# Tuning a nanobody against a DUF4325 protein

The target is a DUF4325 domain-containing protein from Butyrivibrio.

Target sequence: MSTIDIDGIFAPGEVVYNNFHISSTKTMEEQWDNLHEDLIQVEYEGGLILDIGWYPECDPTGRFIINLIKDYNWENPLKRIEAKNIGEMYRAINAIIVEFIQKKNY

Starting nanobody, numbered sequentially rather than by an antibody scheme: QVQLVESGGGLVQPGGSLRLSCAASGFTLSKYIMSWVRQAPGEGFEWVSSILPSGRTYDGDSAKGRFTTSRDDAKNTLYLQMSNLQPEDTGVYYCATTKVAKGPFDFDSWGQGTQVTVSS

Predicted complex (target, then binder):
């Protein structure tokens, strides 16, 4: 199974893009062709966009970049976290949701 | 297959208003990020506004307080209502689309543009 459980992870956000097909049971070398810059994008109230991609595109030596963007200011994210694997990515997503979505610390 | 056709441009005096339209075909416009971008002669592109699938809009500095972006999902058409136009608003106005964007100019498809000229 390659698709993240949208209802559980990103609540209360609206997932507006999901092309995540990266498996925790494979190495990144084995699934290099799923390592896209455009993986998941979620919209939250308050003009917030959570954006997840893998950089560089299709490069197994890369990493996830998790960006929280306010008011379409892509040049200066409120938060940017790098993650080397899916576990780190989930922890980064949760940390952002707690701090910025639940606590509204922006 | 994807096609974007802008219309509604023209010559207008300072202080005037125009409504631009962008007719989309080959895709369902409400499922994409739709944007207005403009270019004055000899200058780079300026982001005007975007509307996301949710219906939420984001405006560039030049649009705030003067321009309103909207869409009509039944007509598959994007609109830009411009008011209080000034000579600095002169340029070619494009609509553009992408499924996902990581910036104000990150688009898969662009229309041909429509000319807006503000002069006395």
């Amino acid at each position: 199974m390659s698709t993240i459980d949208i209802d559980g992870i990103f609540a209360p956000g609206e997932v507006v893009y999901n092309n995540f097909h990266i498996s925790s049971t494979k190495t990144m070398e084995e699934q290099w062709d799923n390592l896209h810059e455009d993986l998941i994008q979620v919209e939250y109230e308050g003009g917030l966009i959570l954006d997840i991609g893998w950089y560089p595109e299709c490069d197994p030596t890369g990493r996830f970049i998790i960006n929280l963007i306010k008011d379409y200011n892509w040049e200066n994210p409120l938060k940017r976290i790098e993650a080397k694997n899916i576990g780190e990515m989930y922890r980064a997503i949760n940390a952002i949701i707690v701090e910025f979505i639940q606590k509204k610390n922006y | 297959q994807v096609q974007l056709v802008e219309s509604g441009g023209g010559l207008v005096q300072p202080g005037g208003s125009l409504r631009l339209s962008c007719a989309a075909s080959g895709f369902t416009l409400s499922k994409y990020i739709m944007s207005w971008v403009r270019q004055a002669p000899g200058e780079g592109f300026e982001w005007v506004s975007s509307i996301l699938p949710s219906g939420r809009t984001y405006d560039g500095d030049s649009a705030k307080g003067r321009f309103t972006t909207s869409r009509d999902d039944a007509k598959n058409t994007l609109y830009l209502q411009m008011s209080n136009l000034q000579p600095e608003d002169t340029g070619v106005y494009y609509c553009a689309t992408t499924k996902v964007a990581k910036g104000p100019f990150d688009f898969d498809s662009w229309g041909q543009g429509t000319q807006v000229t503000v002069s006395s």

All the structures and binding effects described here are computed, and none has been measured.

## Where CDR2 and CDR3 meet the target

The first trial, S54R/A101W, is predicted to diminish binding sharply. In the starting nanobody, S54 in the CDR2 loop hydrogen bonds to the target's E43, while A101 in CDR3 uses its backbone to hydrogen bond to the target's Q41. With both small residues replaced by very large ones, the model finds no convincing way to dock the binder. Crowding is a plausible cause, though neither swap can be blamed alone. The starting design remains the baseline.

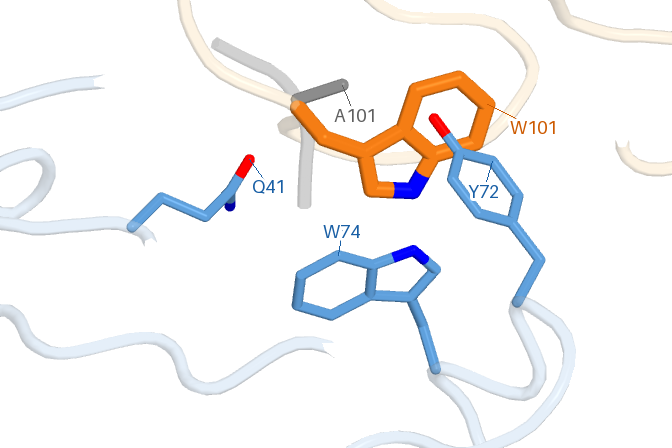
A101W laid onto the earlier design's pose, with the old side chain in gray, the new one in orange and target residues Q41, Y72 and W74 in blue. Dashes in these pictures mark polar contacts in a single prediction; the text follows the consensus of the predictions, so the two can differ.

S50R/R56N, entirely within CDR2, is also expected to hurt badly. The binder's S50 rests against the target's Y72, and its R56 only grazes the target's E43, G46 and G47. The variant has no reliable placement. A long, charged arginine may fit poorly beside the tyrosine ring, and asparagine takes a positive charge away from the neighborhood of a glutamate.

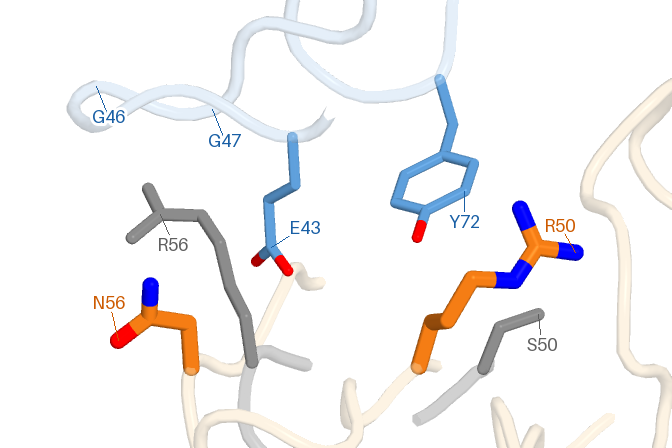
S50R/R56N with target residues E43, G46, G47 and Y72.

## CDR2 along the target's Y72 and E43

For S50T, the predicted effect is positive. Threonine lies against the target's Y72 just as serine does, keeping the hydroxyl and adding a methyl group that may fill the space beside the ring more snugly. S50T joins the baseline. In this updated model, the binder's R56 also forms a salt bridge with the target's E43 and leans on its G47.

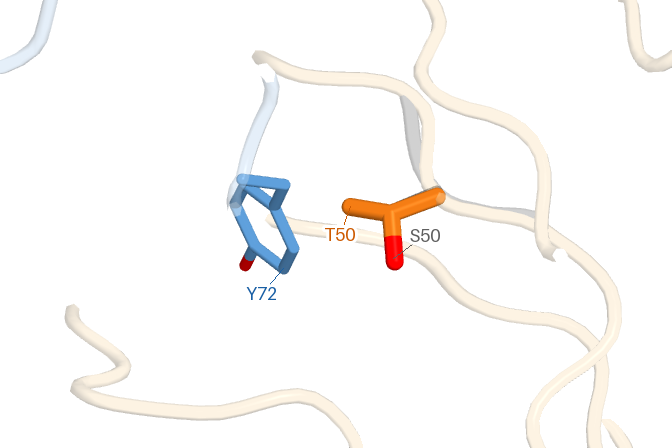
S50T beside the target's Y72.

L52I is expected to reduce affinity. Both leucine and isoleucine at this CDR2 position press against the target's E43, so the contacts do not explain the difference. Isoleucine branches closer to the backbone, which might suit the loop less well. The binder keeps L52.

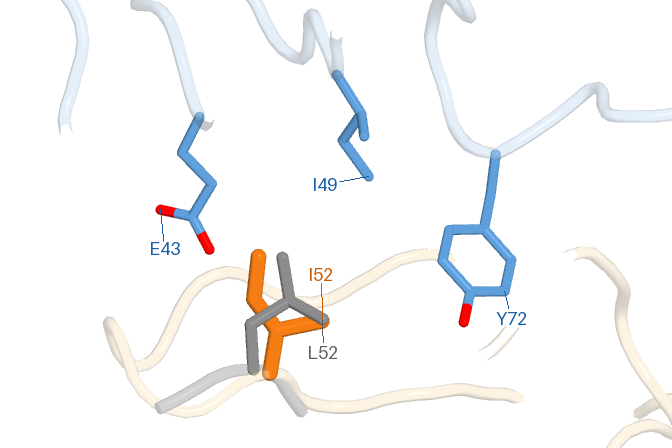
L52I with target residues E43, I49 and Y72.

With Y58L, the nanobody is far less likely to bind, by the model. Its Y58, in CDR2, spreads across the target's G47, D71 and Y72, whereas the leucine variant settles into no dependable pose. Leucine is hydrophobic but lacks a broad, flat face. That suggests this patch needs the shape of a ring, which can lie close over a glycine backbone.

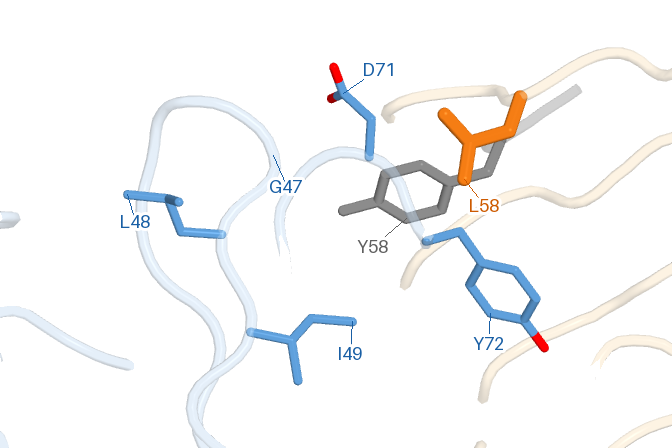
Y58L with target residues G47, I49, D71 and Y72.

## CDR3 around the target's D38

V100T/G103N has a strongly negative predicted effect. The binder's V100 nestles against the target's Y17, D38 and Q41, while its G103 only brushes the target's Y72 and W74. After the swaps, the complex cannot be modelled with confidence. Threonine puts a hydroxyl where valine offers a methyl for packing, and asparagine restricts a backbone that glycine leaves flexible. Either could be responsible.

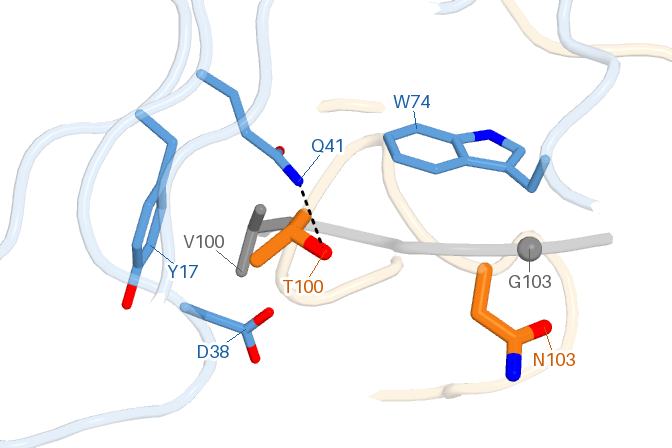
V100T/G103N with target residues Y17, D38, Q41 and W74.

Next comes Y58Q/K102R/P104R, which is expected to reduce affinity greatly. In the baseline, the binder's K102 forms salt bridges with the target's D38 and D51, hydrogen bonds to the backbone of its E37 and lies against its W74. The binder's P104 hardly reaches the target's Y72. No trustworthy pose emerges for the variant. Losing the ring at binder position 58 could be enough, as Y58L suggests, so this trial says little about either arginine.

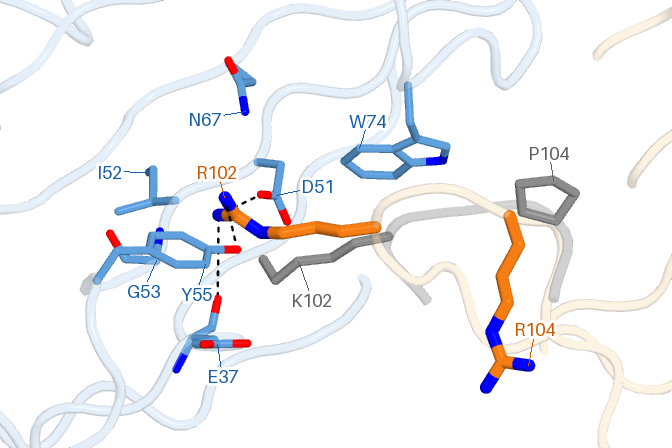
K102R/P104R with target residues including E37, D51, Y55 and W74.

K102E alone is predicted to diminish binding severely. It puts a negative charge where the binder's lysine pairs with the target's D38 and D51, and the model no longer docks the nanobody reliably. The likely reason is that attraction to these aspartates turns into repulsion.

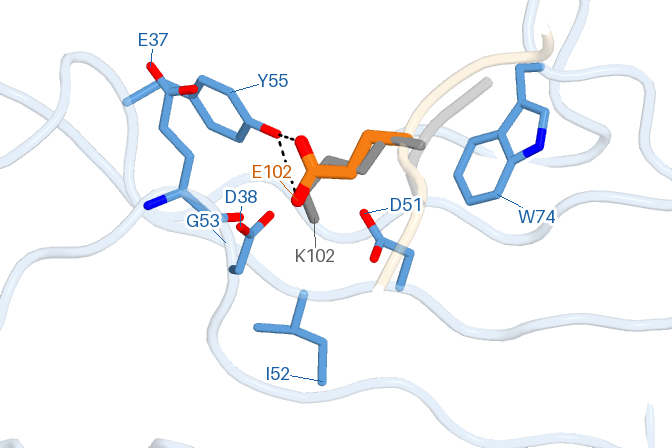
K102E with target residues including E37, D38, D51 and W74.

K102P is likewise expected to hurt a great deal, and it leaves the pose unresolved. Proline has neither the reach nor the charge to pair with the target's D38 and D51, and it constrains the backbone. Together, the two single swaps suggest that this position needs a long, positive side chain.

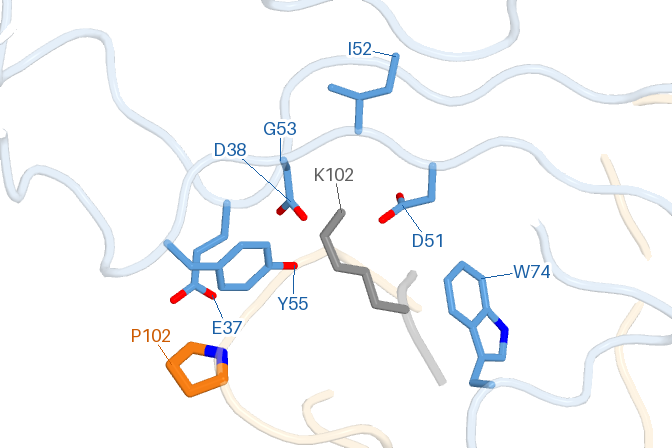
K102P laid onto the earlier design's pose, with target residues including E37, D38, D51 and W74.

A101S makes the nanobody less likely to bind, by the model. The backbone hydrogen bond to the target's Q41 survives, but serine's hydroxyl gains no contact, and over in CDR2 the binder's R56 loses its salt bridge to the target's E43. A polar group may be a poor match for this spot. The baseline still carries only S50T.

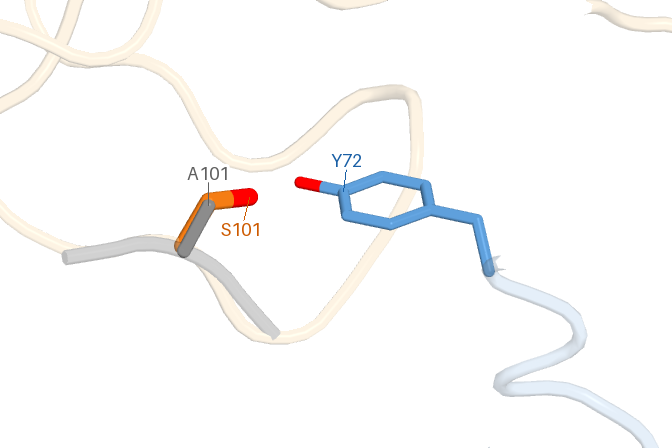
A101S beside the target's Y72.

## Across both loops

The predicted effect of T50S/V100T/G103N is strongly negative. This trial returns serine to the contact with the target's Y72 and repeats the earlier CDR3 pair, again changing the valine that touches the target's Y17, D38 and Q41. That pair yields no credible complex with either serine or threonine at binder position 50, which points to CDR3 as the main problem.

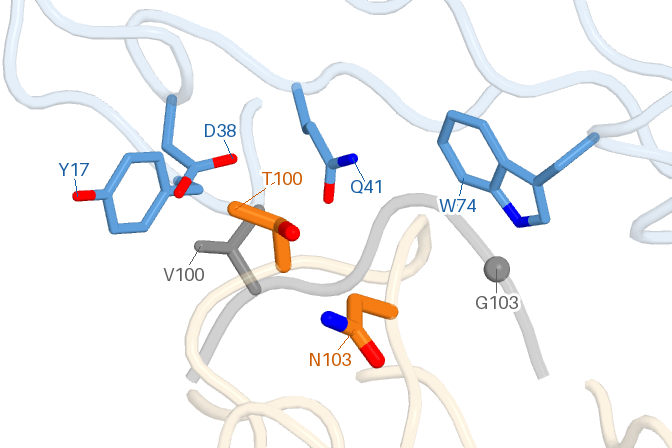
V100T/G103N with target residues Y17, D38, Q41 and W74.

R56Y/V100T is expected to reduce affinity steeply, and the binder's placement becomes uncertain. Tyrosine cannot reproduce the salt bridge from the binder's R56 to the target's E43, while threonine makes the contact with the target's Y17 more polar. Every variant containing V100T has fared badly, but the swap never appears alone, so its share is unknown.

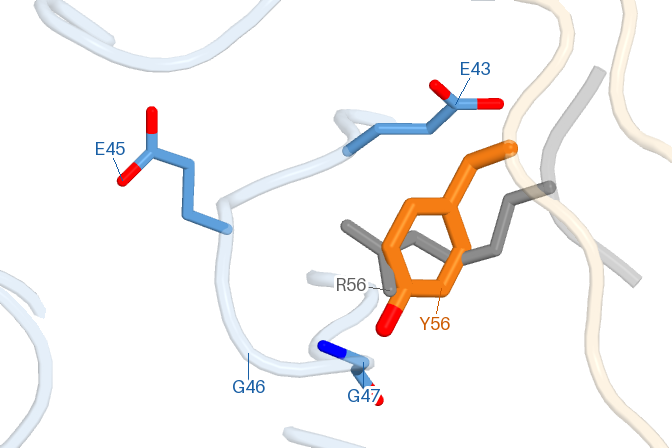
R56Y with target residues E43, E45, G46 and G47.

T50L/R56L/K102E leaves the design far less likely to bind, by the model, with no clear docking arrangement. It adds bulk against the target's Y72, removes the charge paired with the target's E43 and reverses the charge facing the target's D38 and D51. K102E is so damaging by itself that the two leucines cannot be judged here.

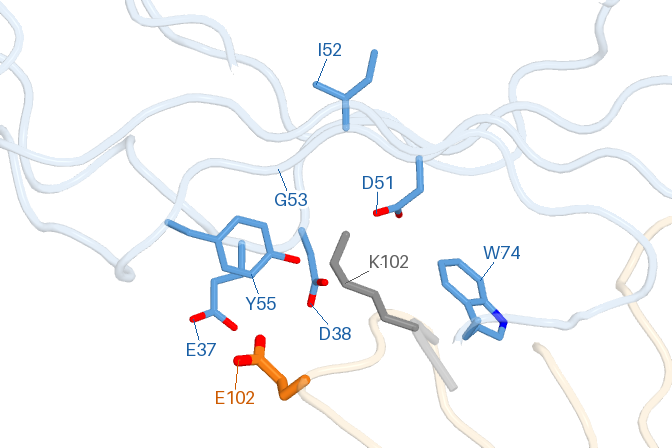
K102E laid onto the earlier design's pose, with target residues including E37, D38, D51 and W74.

## The patch around the target's I49

Y58F/A101M is predicted to boost binding. The binder's F58 keeps the ring contacts with the target's G47, D71 and Y72 and also touches its I49, so the tyrosine hydroxyl appears dispensable. The binder's M101 retains the backbone hydrogen bond to the target's Q41, and now also packs against that residue and the target's I49, Y72 and W74. A flexible, nonpolar methionine is well suited to settling among such side chains.

There is a cost: the binder's K102 loses its links to the target's E37, D51 and W74, keeping the salt bridge to D38. The added packing plausibly outweighs this, although the trial does not separate the two swaps. Both enter the baseline.

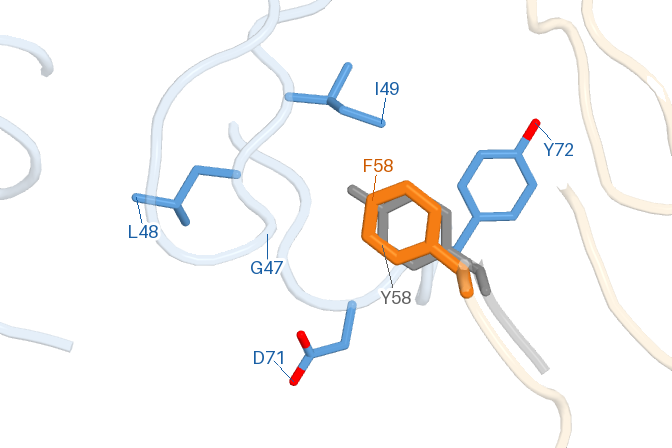
Y58F with target residues G47, I49, D71 and Y72.

## CDR2 and the target's glutamates

R56S is expected to hurt substantially. The baseline's R56 forms a salt bridge with the target's E43, and with a short, neutral serine in its place the model cannot position the binder confidently. This single swap suggests that arginine's charge, its reach or both matter here.

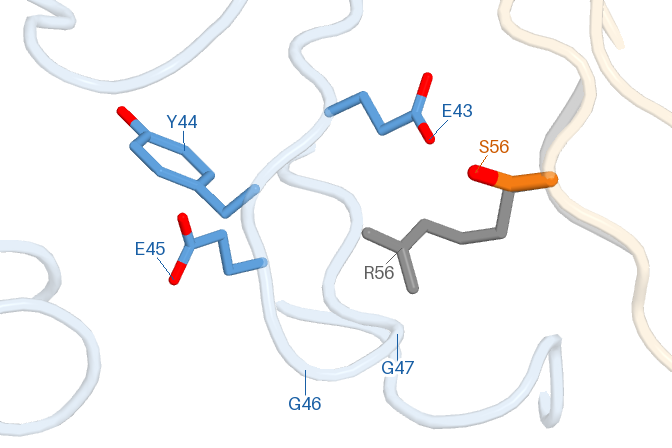
R56S laid onto the earlier design's pose, with target residues E43 through G47.

T50R/R56Q also has a large negative predicted effect, and produces no secure pose. Glutamine preserves some of arginine's length but none of the charge that attracts the target's E43. Meanwhile, arginine replaces the compact threonine beside the target's Y72, where it may be too bulky. Neither swap is kept.

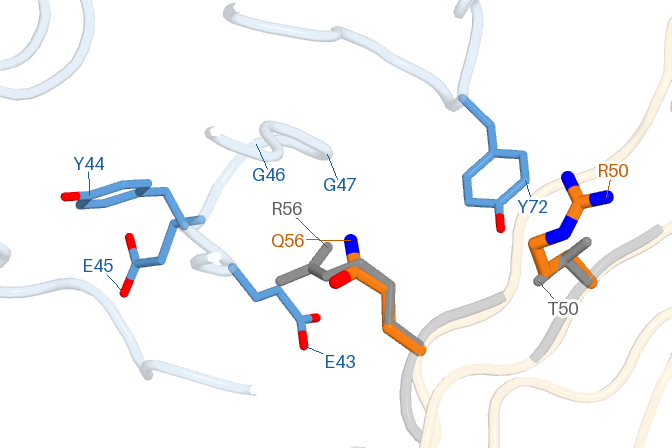
T50R/R56Q laid onto the earlier design's pose, with target residues E43 through G47 and Y72.

## From the target's E14 to its W74

S54K/K102R/G103K is expected to enhance affinity. At binder position 54, a hydrogen bond to the target's E43 gives way to a salt bridge with its E14. The binder's R102 maintains the salt bridge to the target's D38 and adds a backbone hydrogen bond to its Y72. At binder position 103, where glycine has no lasting contact, lysine lies against the target's W74. Elsewhere, the binder's R56 trades its salt bridge with the target's E43 for contact with G47, so that particular ion pair is not essential in this setting.

Extra positive charge plausibly suits this acidic surface, but no single swap can take the credit. All three are carried forward.

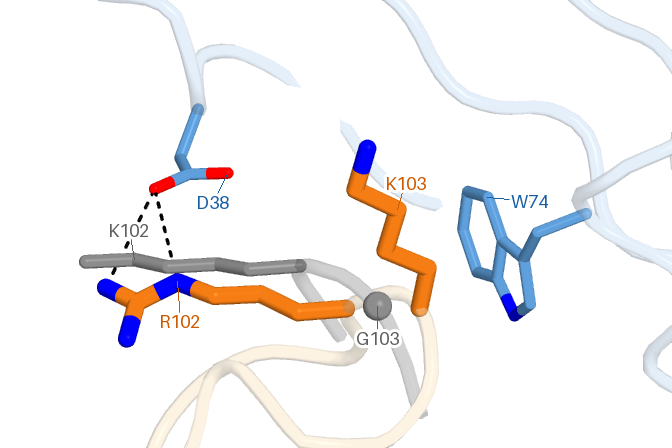
K102R/G103K with target residues D38 and W74.

K103P is predicted to boost binding. Proline sits against the target's W74 as lysine does, so the contact apparently needs no positive charge. Proline rings often stack well on tryptophan, and a stiffer backbone may help CDR3 hold its bound shape. The swap is kept.

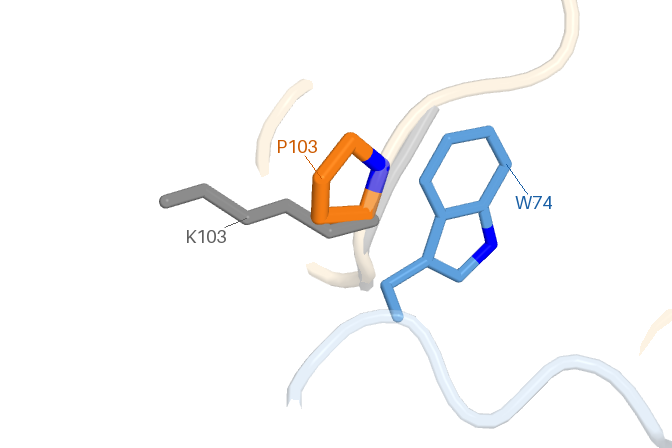
K103P beside the target's W74.

## What this target wants from a binder

The best design carries S50T/S54K/Y58F/A101M/K102R/G103P. By the model, it is far more likely to bind than the starting nanobody, and its interface is predicted with confidence.

Final sequence: QVQLVESGGGLVQPGGSLRLSCAASGFTLSKYIMSWVRQAPGEGFEWVSTILPKGRTFDGDSAKGRFTTSRDDAKNTLYLQMSNLQPEDTGVYYCATTKVMRPPFDFDSWGQGTQVTVSS

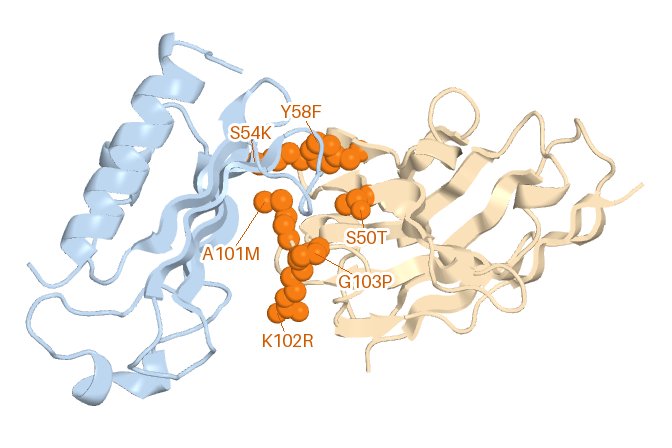
The whole final complex, with the target in pale blue, the binder in pale orange and the side chains that differ from the start as orange spheres.

The predictions favor close, largely nonpolar packing around the target's I49, Y72 and W74. On the binder, that means a compact threonine at 50, an aromatic ring at 58, methionine at 101 and proline at 103, supported by the framework's W47. The binder's L52 and V100 stay in place, the first against the target's E43 and the second against its Y17 and D38.

Around that core, the predictions favor long, positive side chains: lysine at binder position 54 for the target's E14, lysine or arginine at 102 for the target's D38, and arginine at 56 near the target's E43 and G47. The evidence for the binder's K54, F58, M101 and R102 comes only from combined swaps.

The clearest things to avoid in the binder, according to the model, are an acid or proline at 102, loss of the ring at 58 and a short, neutral residue at 56. Isoleucine at 52 and serine at 101 carry smaller predicted penalties. Arginine at 50 and threonine at 100 also look unfavorable, though each is tested only alongside other changes.